The target is a bacterial ligand-binding SRPBCC domain-containing protein: MAQITAQITIDAPIQTCFDLARDAAFHVESARQTSERIVAGRKSGLFELGDEVTFEAKHLGVRQRLSARIIEMNAPRGFTDQMTRGVFQSMRHEHRFETTENGQTQMSDIITWRSPLGILGVCADKIIVERHLLHFLWNRAQKIKARAEDSTKNQGLC

The starting binder is a nanobody (VHH), numbered sequentially along its chain: QVQLVESGGGLVQAGDSLRLSCAASGRTSSTYYMGWFRQALGKEREFVAVIFWEPGIIYYTDSVKGRFTISRDNAKNTVYLQMNSLKPEDTAVYYCARADRDLPLGPFFPGAYDYWGQGTQVTVSS

A model of the two together, with the target as the first chain:
Amino acid sequence: MAQITAQITIDAPIQTCFDLARDAAFHVESARQTSERIVAGRKSGLFELGDEVTFEAKHLGVRQRLSARIIEMNAPRGFTDQMTRGVFQSMRHEHRFETTENGQTQMSDIITWRSPLGILGVCADKIIVERHLLHFLWNRAQKIKARAEDSTKNQGLC
Amino acid sequence: QVQLVESGGGLVQAGDSLRLSCAASGRTSSTYYMGWFRQALGKEREFVAVIFWEPGIIYYTDSVKGRFTISRDNAKNTVYLQMNSLKPEDTAVYYCARADRDLPLGPFFPGAYDYWGQGTQVTVSS
Repeated sequence: MAQITAQITIDAPIQTCFDLARDAAFHVESARQTSERIVAGRKSGLFELGDEVTFEAKHLGVRQRLSARIIEMNAPRGFTDQMTRGVFQSMRHEHRFETTENGQTQMSDIITWRSPLGILGVCADKIIVERHLLHFLWNRAQKIKARAEDSTKNQGLC
Repeated sequence: QVQLVESGGGLVQAGDSLRLSCAASGRTSSTYYMGWFRQALGKEREFVAVIFWEPGIIYYTDSVKGRFTISRDNAKNTVYLQMNSLKPEDTAVYYCARADRDLPLGPFFPGAYDYWGQGTQVTVSS
């Protein structure tokens, strides 16, 4: 069982950050580097508890599909999705949000996965997968931060 | 043109600590990430640590996890590498690197970086 964590602070309200993290169209928009698209499930609007979505994206030169379902939601503090179909034995992504003492939002992403066993060379994938997932989380976090802070600045300054 | 200058290297004994600094100067656009690489004699340059500039997400290679800490001081345009519990296998020239763009392979390969420092030697005796 492998795990990575990313944590950032966003100068925006917790509800704004929470909704961006589960926005279907924004997810596709923010994942341009992998040419990600939704091929099944909700293509717009906000993911809700029980929703299942299938993404198709290019990773390491190969287009792959991953299906995930929202298995827990405690708005606006977090939600969890779990892989239902894909190349991993298991994968879970926890999204957590807390308001800081300064009124900002701390967003935490925790990905836990188990790689397939029984294929020679799969053990070497741990570092490659870990680095790829962190790079993915960073790209996602940076885009959520930018959009949330722009929305708040334009609204809050007025 | 961005210039990177490393400092803080030296000769120390196993178990000692060192802090490397990487000061950036010159005109720059947005920074995507800054990292540390090292090259031991006769070996290829290898990844040590990265800080993604915004939002400040950090990642270490396994052999230095728990011993090394990367940090930044935005006001001084400087990145640091605090190296604790040094081992002889940490002996290398340490390079600071900076990327002003993001490539699909991410910051874990030297080819992702636009600017490099000249390096600072760290030698750890047993």

The site is a helical face of the target beside its N-terminal strand. At the start, the target's Trp138 is surrounded by the binder's Tyr32 and Tyr33 (CDR1), Phe52, Pro55 and Ile57 (CDR2), and Asp102 (CDR3). Further along the helix, the binder's Tyr59 hydrogen-bonds to the target's Glu130, and its Phe108 rests on Arg131.

All structures here are predictions, and every effect on binding is computed from them rather than measured. Each candidate adds substitutions to the incumbent, the best design so far, and is compared with it.

## Candidate 1

Y32V/D102P causes a large predicted loss, with no reliable binding pose. In the starting design both residues lie against the target's Trp138, and Asp102 also hydrogen-bonds to Gln33, His135 and Asn139. Proline's side chain cannot make those bonds, and valine covers less surface than tyrosine, but neither can be blamed separately.

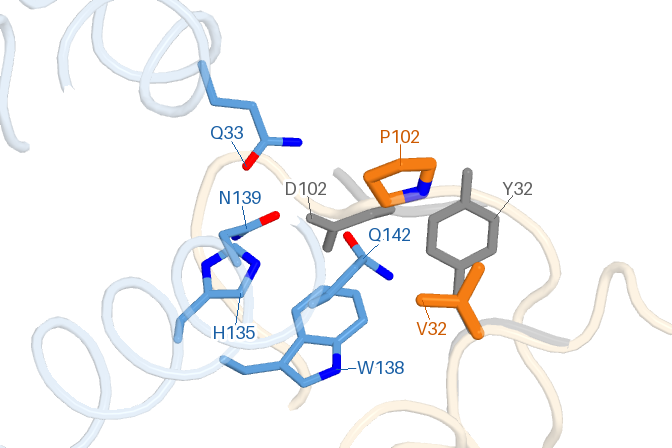
Y32V/D102P overlaid on the earlier pose near the target's Gln33, His135, Trp138 and Asn139, with old side chains gray, new ones orange and target residues blue. Each close-up shows one of several predicted models, with close polar atoms joined by dashes; the text goes by what most predictions agree on, which may be fewer bonds.

## Candidate 2

With Y32V/G56V, predicted binding is improved, and both substitutions enter the incumbent. Val32 still touches the target's Trp138. In CDR2, where Gly56 had no lasting contact, Val56 forms a backbone-to-backbone hydrogen bond with the target's Gln7. Valine favors an extended backbone, which may suit pairing with a strand.

The pose also shifts. The binder's Glu54, Pro55 and Ile57 gain contacts with Ile8, Ala6 and Leu137, respectively, while Tyr33 leaves Trp138 and Tyr59 leaves Arg131 and Leu134.

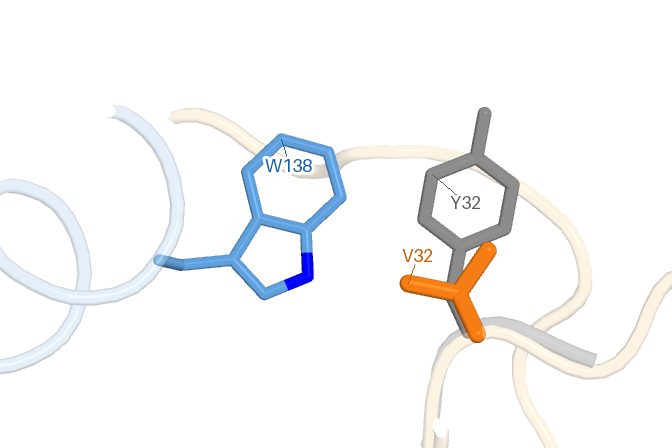
Y32V beside the target's Trp138, with the old binder overlaid on the new pose.

## Candidate 3

E54V/L105Y sharply reduces predicted binding, leaving no credible pose. The incumbent's Glu54 lies against the target's Ile8, forms a salt bridge with Lys145 and bonds through its backbone to Gln142. Valine cannot supply that charge. Leu105 in CDR3 only grazes Arg131, although a bulkier tyrosine there could also be disruptive.

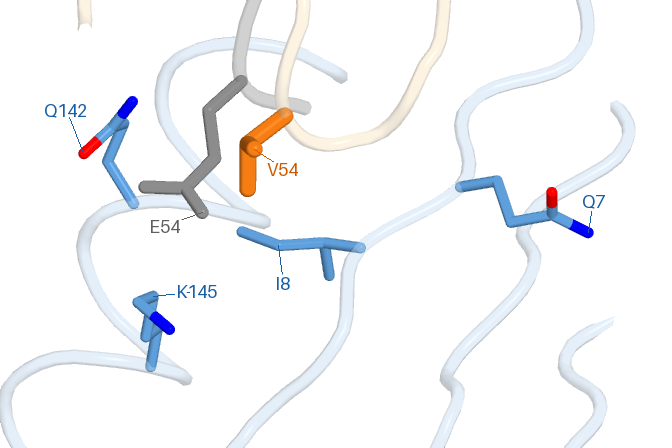
E54V overlaid on the earlier pose near the target's Ile8, Gln142 and Lys145.

## Candidate 4

V32Y/W53K/V56D gives a large predicted loss, and the complex cannot be placed with confidence. Trp53 in CDR2 has no persistent target contact to lose. The other substitutions restore a large ring beside the target's Trp138 and put aspartate, a poor strand former, at the position paired with Gln7. Either might unsettle the shifted pose.

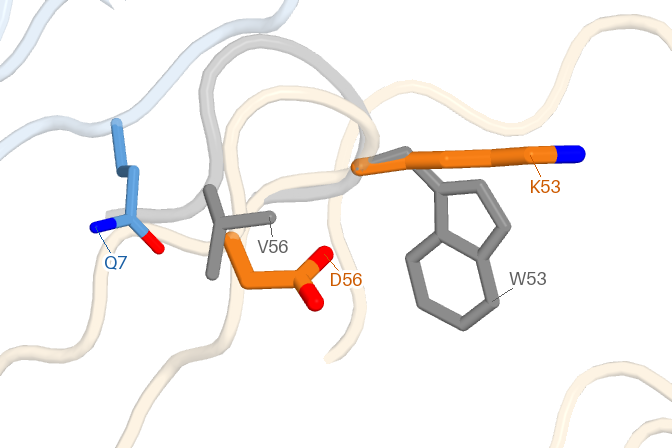
V56D and W53K overlaid on the earlier pose, with the target's Gln7.

## Candidate 5

D102F/G106Q leaves predicted binding essentially unchanged, so the incumbent stays. In CDR3, Phe102 keeps the aspartate's contact with the target's Trp138 and adds His135. Gln106 rests against Arg131, which glycine scarcely reached. Touching more of the target does not necessarily bring a predicted gain.

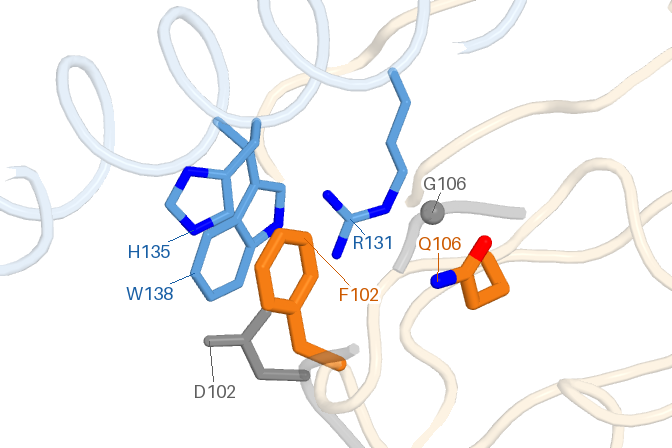
D102F and G106Q beside the target's Arg131, His135 and Trp138.

## Candidate 6

For V56I/F109G, the modelled interaction is about as strong as before, and neither is kept. Ile56, branched like valine, preserves the backbone bond to the target's Gln7. Gly109 in CDR3 gives up the phenylalanine's contact with Ile127, suggesting that this contact contributes little.

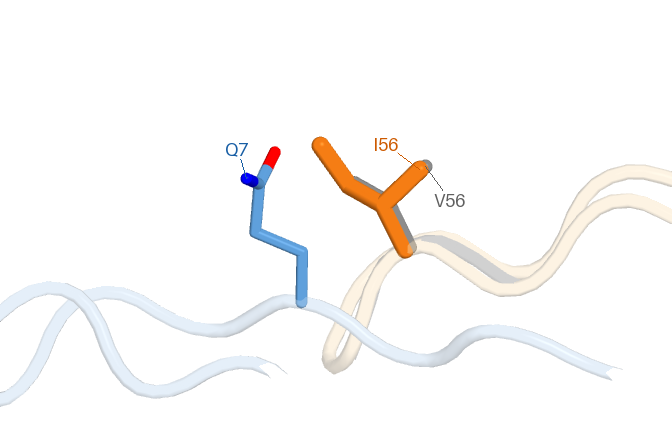
V56I beside the target's Gln7.

## Candidate 7

V32I/I57V/Y59L makes no appreciable difference to predicted binding and is set aside. Ile32 only brushes the target's Trp138. The shorter Val57 keeps Ala6 and Leu134, loses Leu137 and Trp138, and picks up Ile4. Leu59 retains Ile4 but, lacking a hydroxyl, loses the hydrogen bond to Glu130. The binder's framework Asp62 gains a contact with Lys126, so gains and losses may cancel.

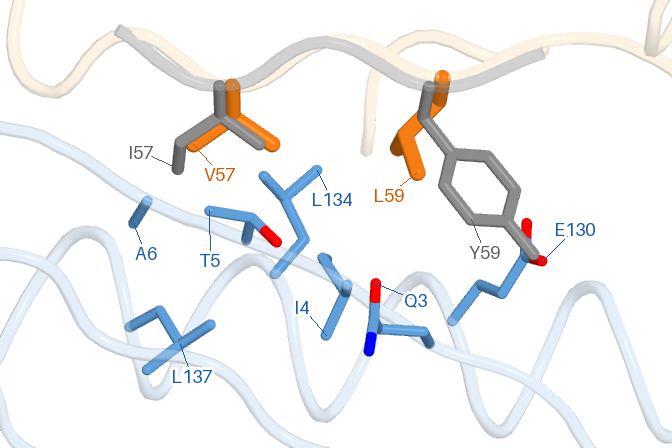
I57V and Y59L near the target's Ile4, Ala6, Glu130, Leu134 and Leu137.

## Candidate 8

L105G/F108L/F109L is predicted to boost binding, and this candidate becomes the incumbent. Where Leu105 hardly met the target's Arg131, Gly105 hydrogen-bonds to it through the backbone. Leu108 covers Glu130, Arg131 and Leu134 as phenylalanine did, and position 109 moves from Ile127 to Arg131. The binder's Tyr59 also regains Leu134. Smaller side chains and a flexible glycine may let CDR3 settle against the helix, though the credit belongs to the set.

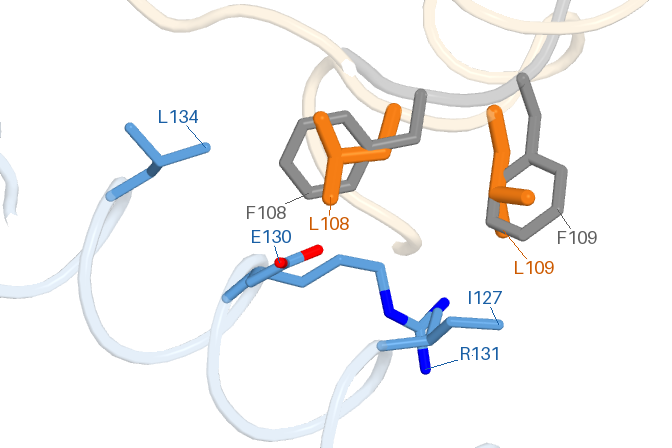
F108L and F109L beside the target's Ile127, Glu130, Arg131 and Leu134.

## Candidate 9

With V32I/I57V, the modelled interaction gets weaker, and the incumbent stands. Ile32 still meets the target's Trp138, while Val57 keeps Ala6 and Trp138 but loses Leu137. The binder's Glu54 also loses Ile8 and its salt bridge to Lys145. New backbone bonds, from Glu54 to Trp138 and Ile58 to Thr5, apparently do not compensate. The same pair was tolerated alongside Y59L in the earlier incumbent, so its effect seems to depend on context.

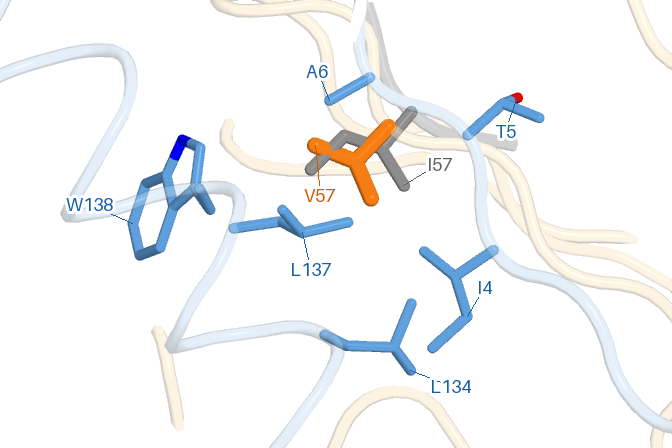
I57V near the target's Ala6, Leu134, Leu137 and Trp138.

## Candidate 10

Predicted binding is far weaker with E54P/L108A, and no dependable pose emerges. Proline removes the charge facing the target's Lys145 and constrains the backbone that bonded to Gln142. Alanine offers much less surface than leucine to Glu130, Arg131 and Leu134. Both ends of the interface are altered at once, so either could be responsible.

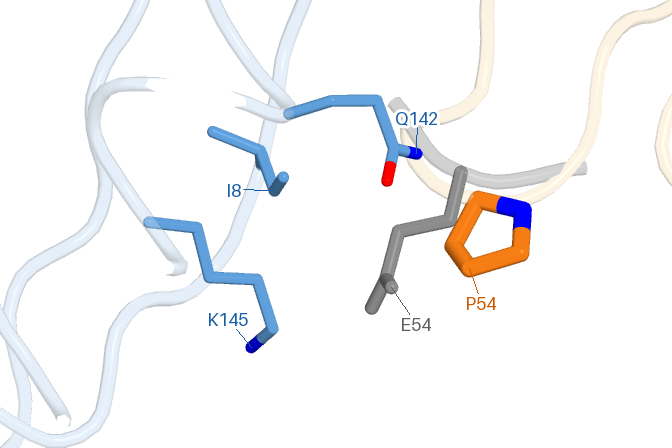
E54P overlaid on the earlier pose near the target's Ile8, Gln142 and Lys145.

## Candidate 11

W53K/D102P/A112G brings a predicted gain, and all three are carried forward. Position 53, like CDR3 position 112, makes no regular target contact before or after. Pro102 stays against the target's Trp138 but loses the aspartate's hydrogen bond to His135. These contacts do not explain the gain. W53K and D102P each appeared in an earlier large predicted loss, which shows why a group's result cannot be assigned to every member.

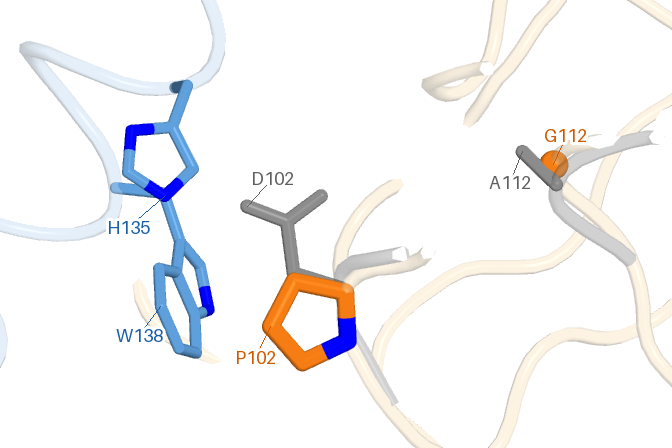
D102P and A112G, with the target's His135 and Trp138.

## Candidate 12

Predicted binding is effectively unchanged by V56I/P102D, and the incumbent remains. Ile56 again keeps the backbone bond to the target's Gln7. Asp102 recovers its hydrogen bond to His135 while still touching Trp138. That bond appears optional, and proline alone seems unlikely to explain the preceding gain.

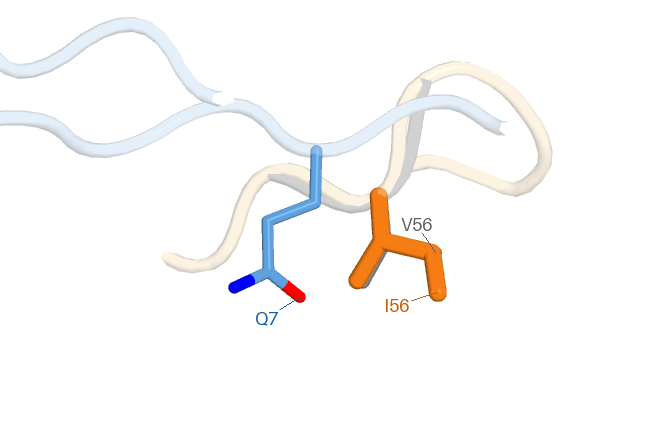
V56I beside the target's Gln7.

## Candidate 13

V32R/E54M/L108D is predicted to diminish binding greatly, with no trustworthy pose. Arg32 introduces a long, charged side chain where valine met the target's Trp138. Met54 cannot form the salt bridge to Lys145. Asp108 replaces a hydrophobic contact on Leu134 and Glu130 with a charge that Glu130 could repel. Any of these could contribute.

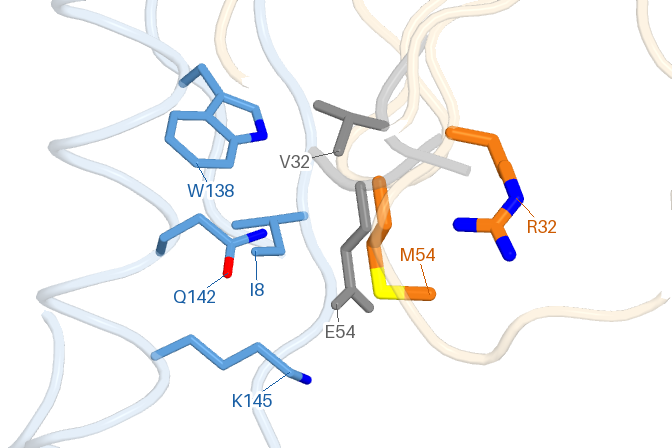
E54M and V32R overlaid on the earlier pose near the target's Ile8, Trp138 and Lys145.

## Candidate 14

V56Y/L108V reduces predicted binding and is not adopted. Tyr56 keeps the backbone bond to the target's Gln7. Val108 leaves Glu130 and Leu134 for Ile127 and Arg131, while the binder's Pro107 picks up Leu134 and Leu109 picks up Ile127. The shorter side chain may seat CDR3 less well, although a cost from tyrosine cannot be excluded.

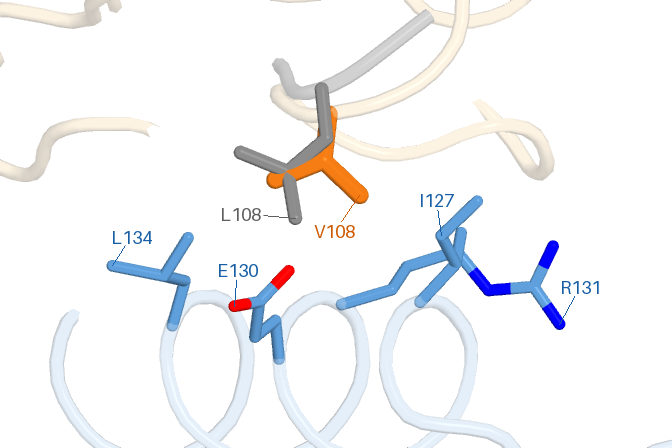
L108V beside the target's Ile127, Glu130, Arg131 and Leu134.

## Candidate 15

A large predicted loss follows F52V/I57W, and the binder finds no convincing pose. The incumbent's Phe52 covers the target's Leu134 and Trp138, while Ile57 fits among Ala6, Leu137 and Trp138. Valine may leave a gap, and tryptophan may crowd the space between strand and helix. Hydrophobic character alone seems insufficient here.

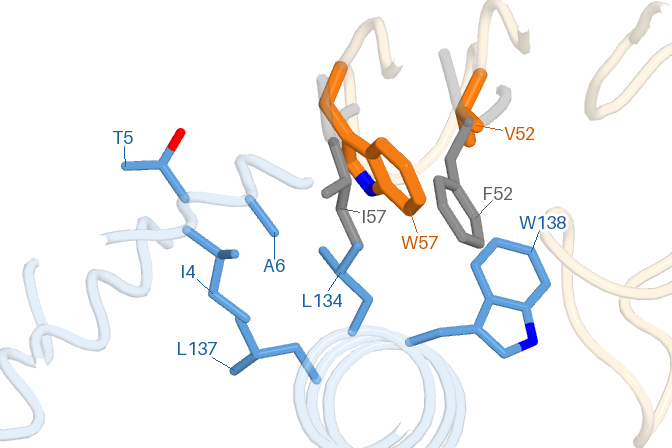
I57W and F52V overlaid on the earlier pose near the target's Ala6, Leu134, Leu137 and Trp138.

## Candidate 16

With V56S/I57V/Y59R, the modelled interaction gets much weaker, so the incumbent is retained. Ser56 keeps the backbone bond to the target's Gln7, and Val57 keeps the isoleucine's contacts and adds Leu134. Arg59 still touches Ile4 and trades a hydrogen bond for a salt bridge with Glu130, but it loses Leu134 and approaches the like-charged Lys126.

Elsewhere, the binder's Glu54 stops packing against Lys145 and Pro55 leaves Ala6, while Ile58 gains a backbone bond to Thr5. Repulsion and a displaced CDR2 may outweigh the additions, but the contacts only partly explain so large a drop.

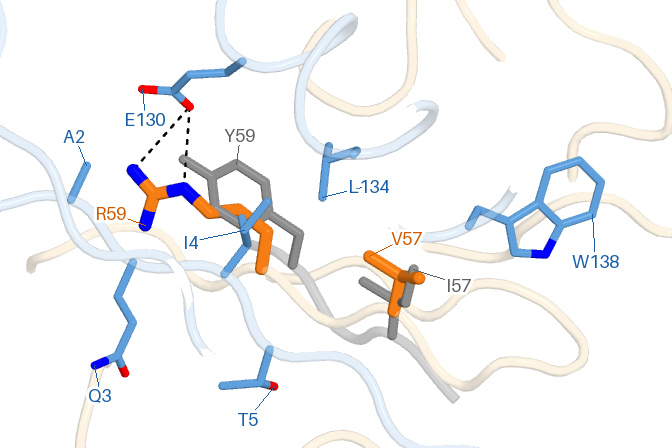
Y59R and I57V near the target's Ile4, Glu130, Leu134 and Trp138.

## The final design

The best design is candidate 11, which carries Y32V/W53K/G56V/D102P/L105G/F108L/F109L/A112G. Its interface is modelled with confidence, and its predicted binding is far stronger than that of the starting design.

Final sequence: QVQLVESGGGLVQAGDSLRLSCAASGRTSSTVYMGWFRQALGKEREFVAVIFKEPVIIYYTDSVKGRFTISRDNAKNTVYLQMNSLKPEDTAVYYCARADRPLPGGPLLPGGYDYWGQGTQVTVSS

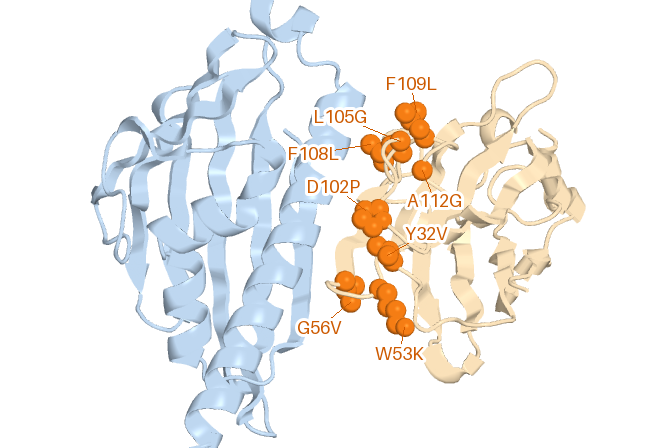
The whole final complex, with the target pale blue, the binder pale orange and side chains that differ from the start as orange spheres.

## What this target wants

The predictions favor a close hydrophobic fit around the target's Trp138, supplied by the binder's Val32, Phe52, Pro55, Ile57 and Pro102. Position 102 appears permissive, accepting aspartate, phenylalanine or proline in suitable backgrounds. At the target's strand, they favor valine or isoleucine at binder position 56, with its backbone paired to Gln7. That bond is not enough by itself, since it survives in candidates with weaker predicted binding.

At one end of the site, the predictions favor the binder's Glu54 facing Lys145. Every candidate replacing it suffers a large predicted loss, though always with other substitutions present. At the other end, they favor leucine at 108 against Glu130 and Leu134, and a CDR3 backbone able to bond to Arg131, finally through Pro104. The binder's Tyr59 links Ile4, Glu130 and Leu134, although its hydrogen bond seems dispensable, and Asp62 pairs with Lys126.

The predictions disfavor combinations that remove the charge at 54, shrink 52 while enlarging 57, shorten 108 below leucine, or put charged side chains at 32, 56, 59 or 108. Because no substitution was tested alone, these preferences remain inferences from groups of changes.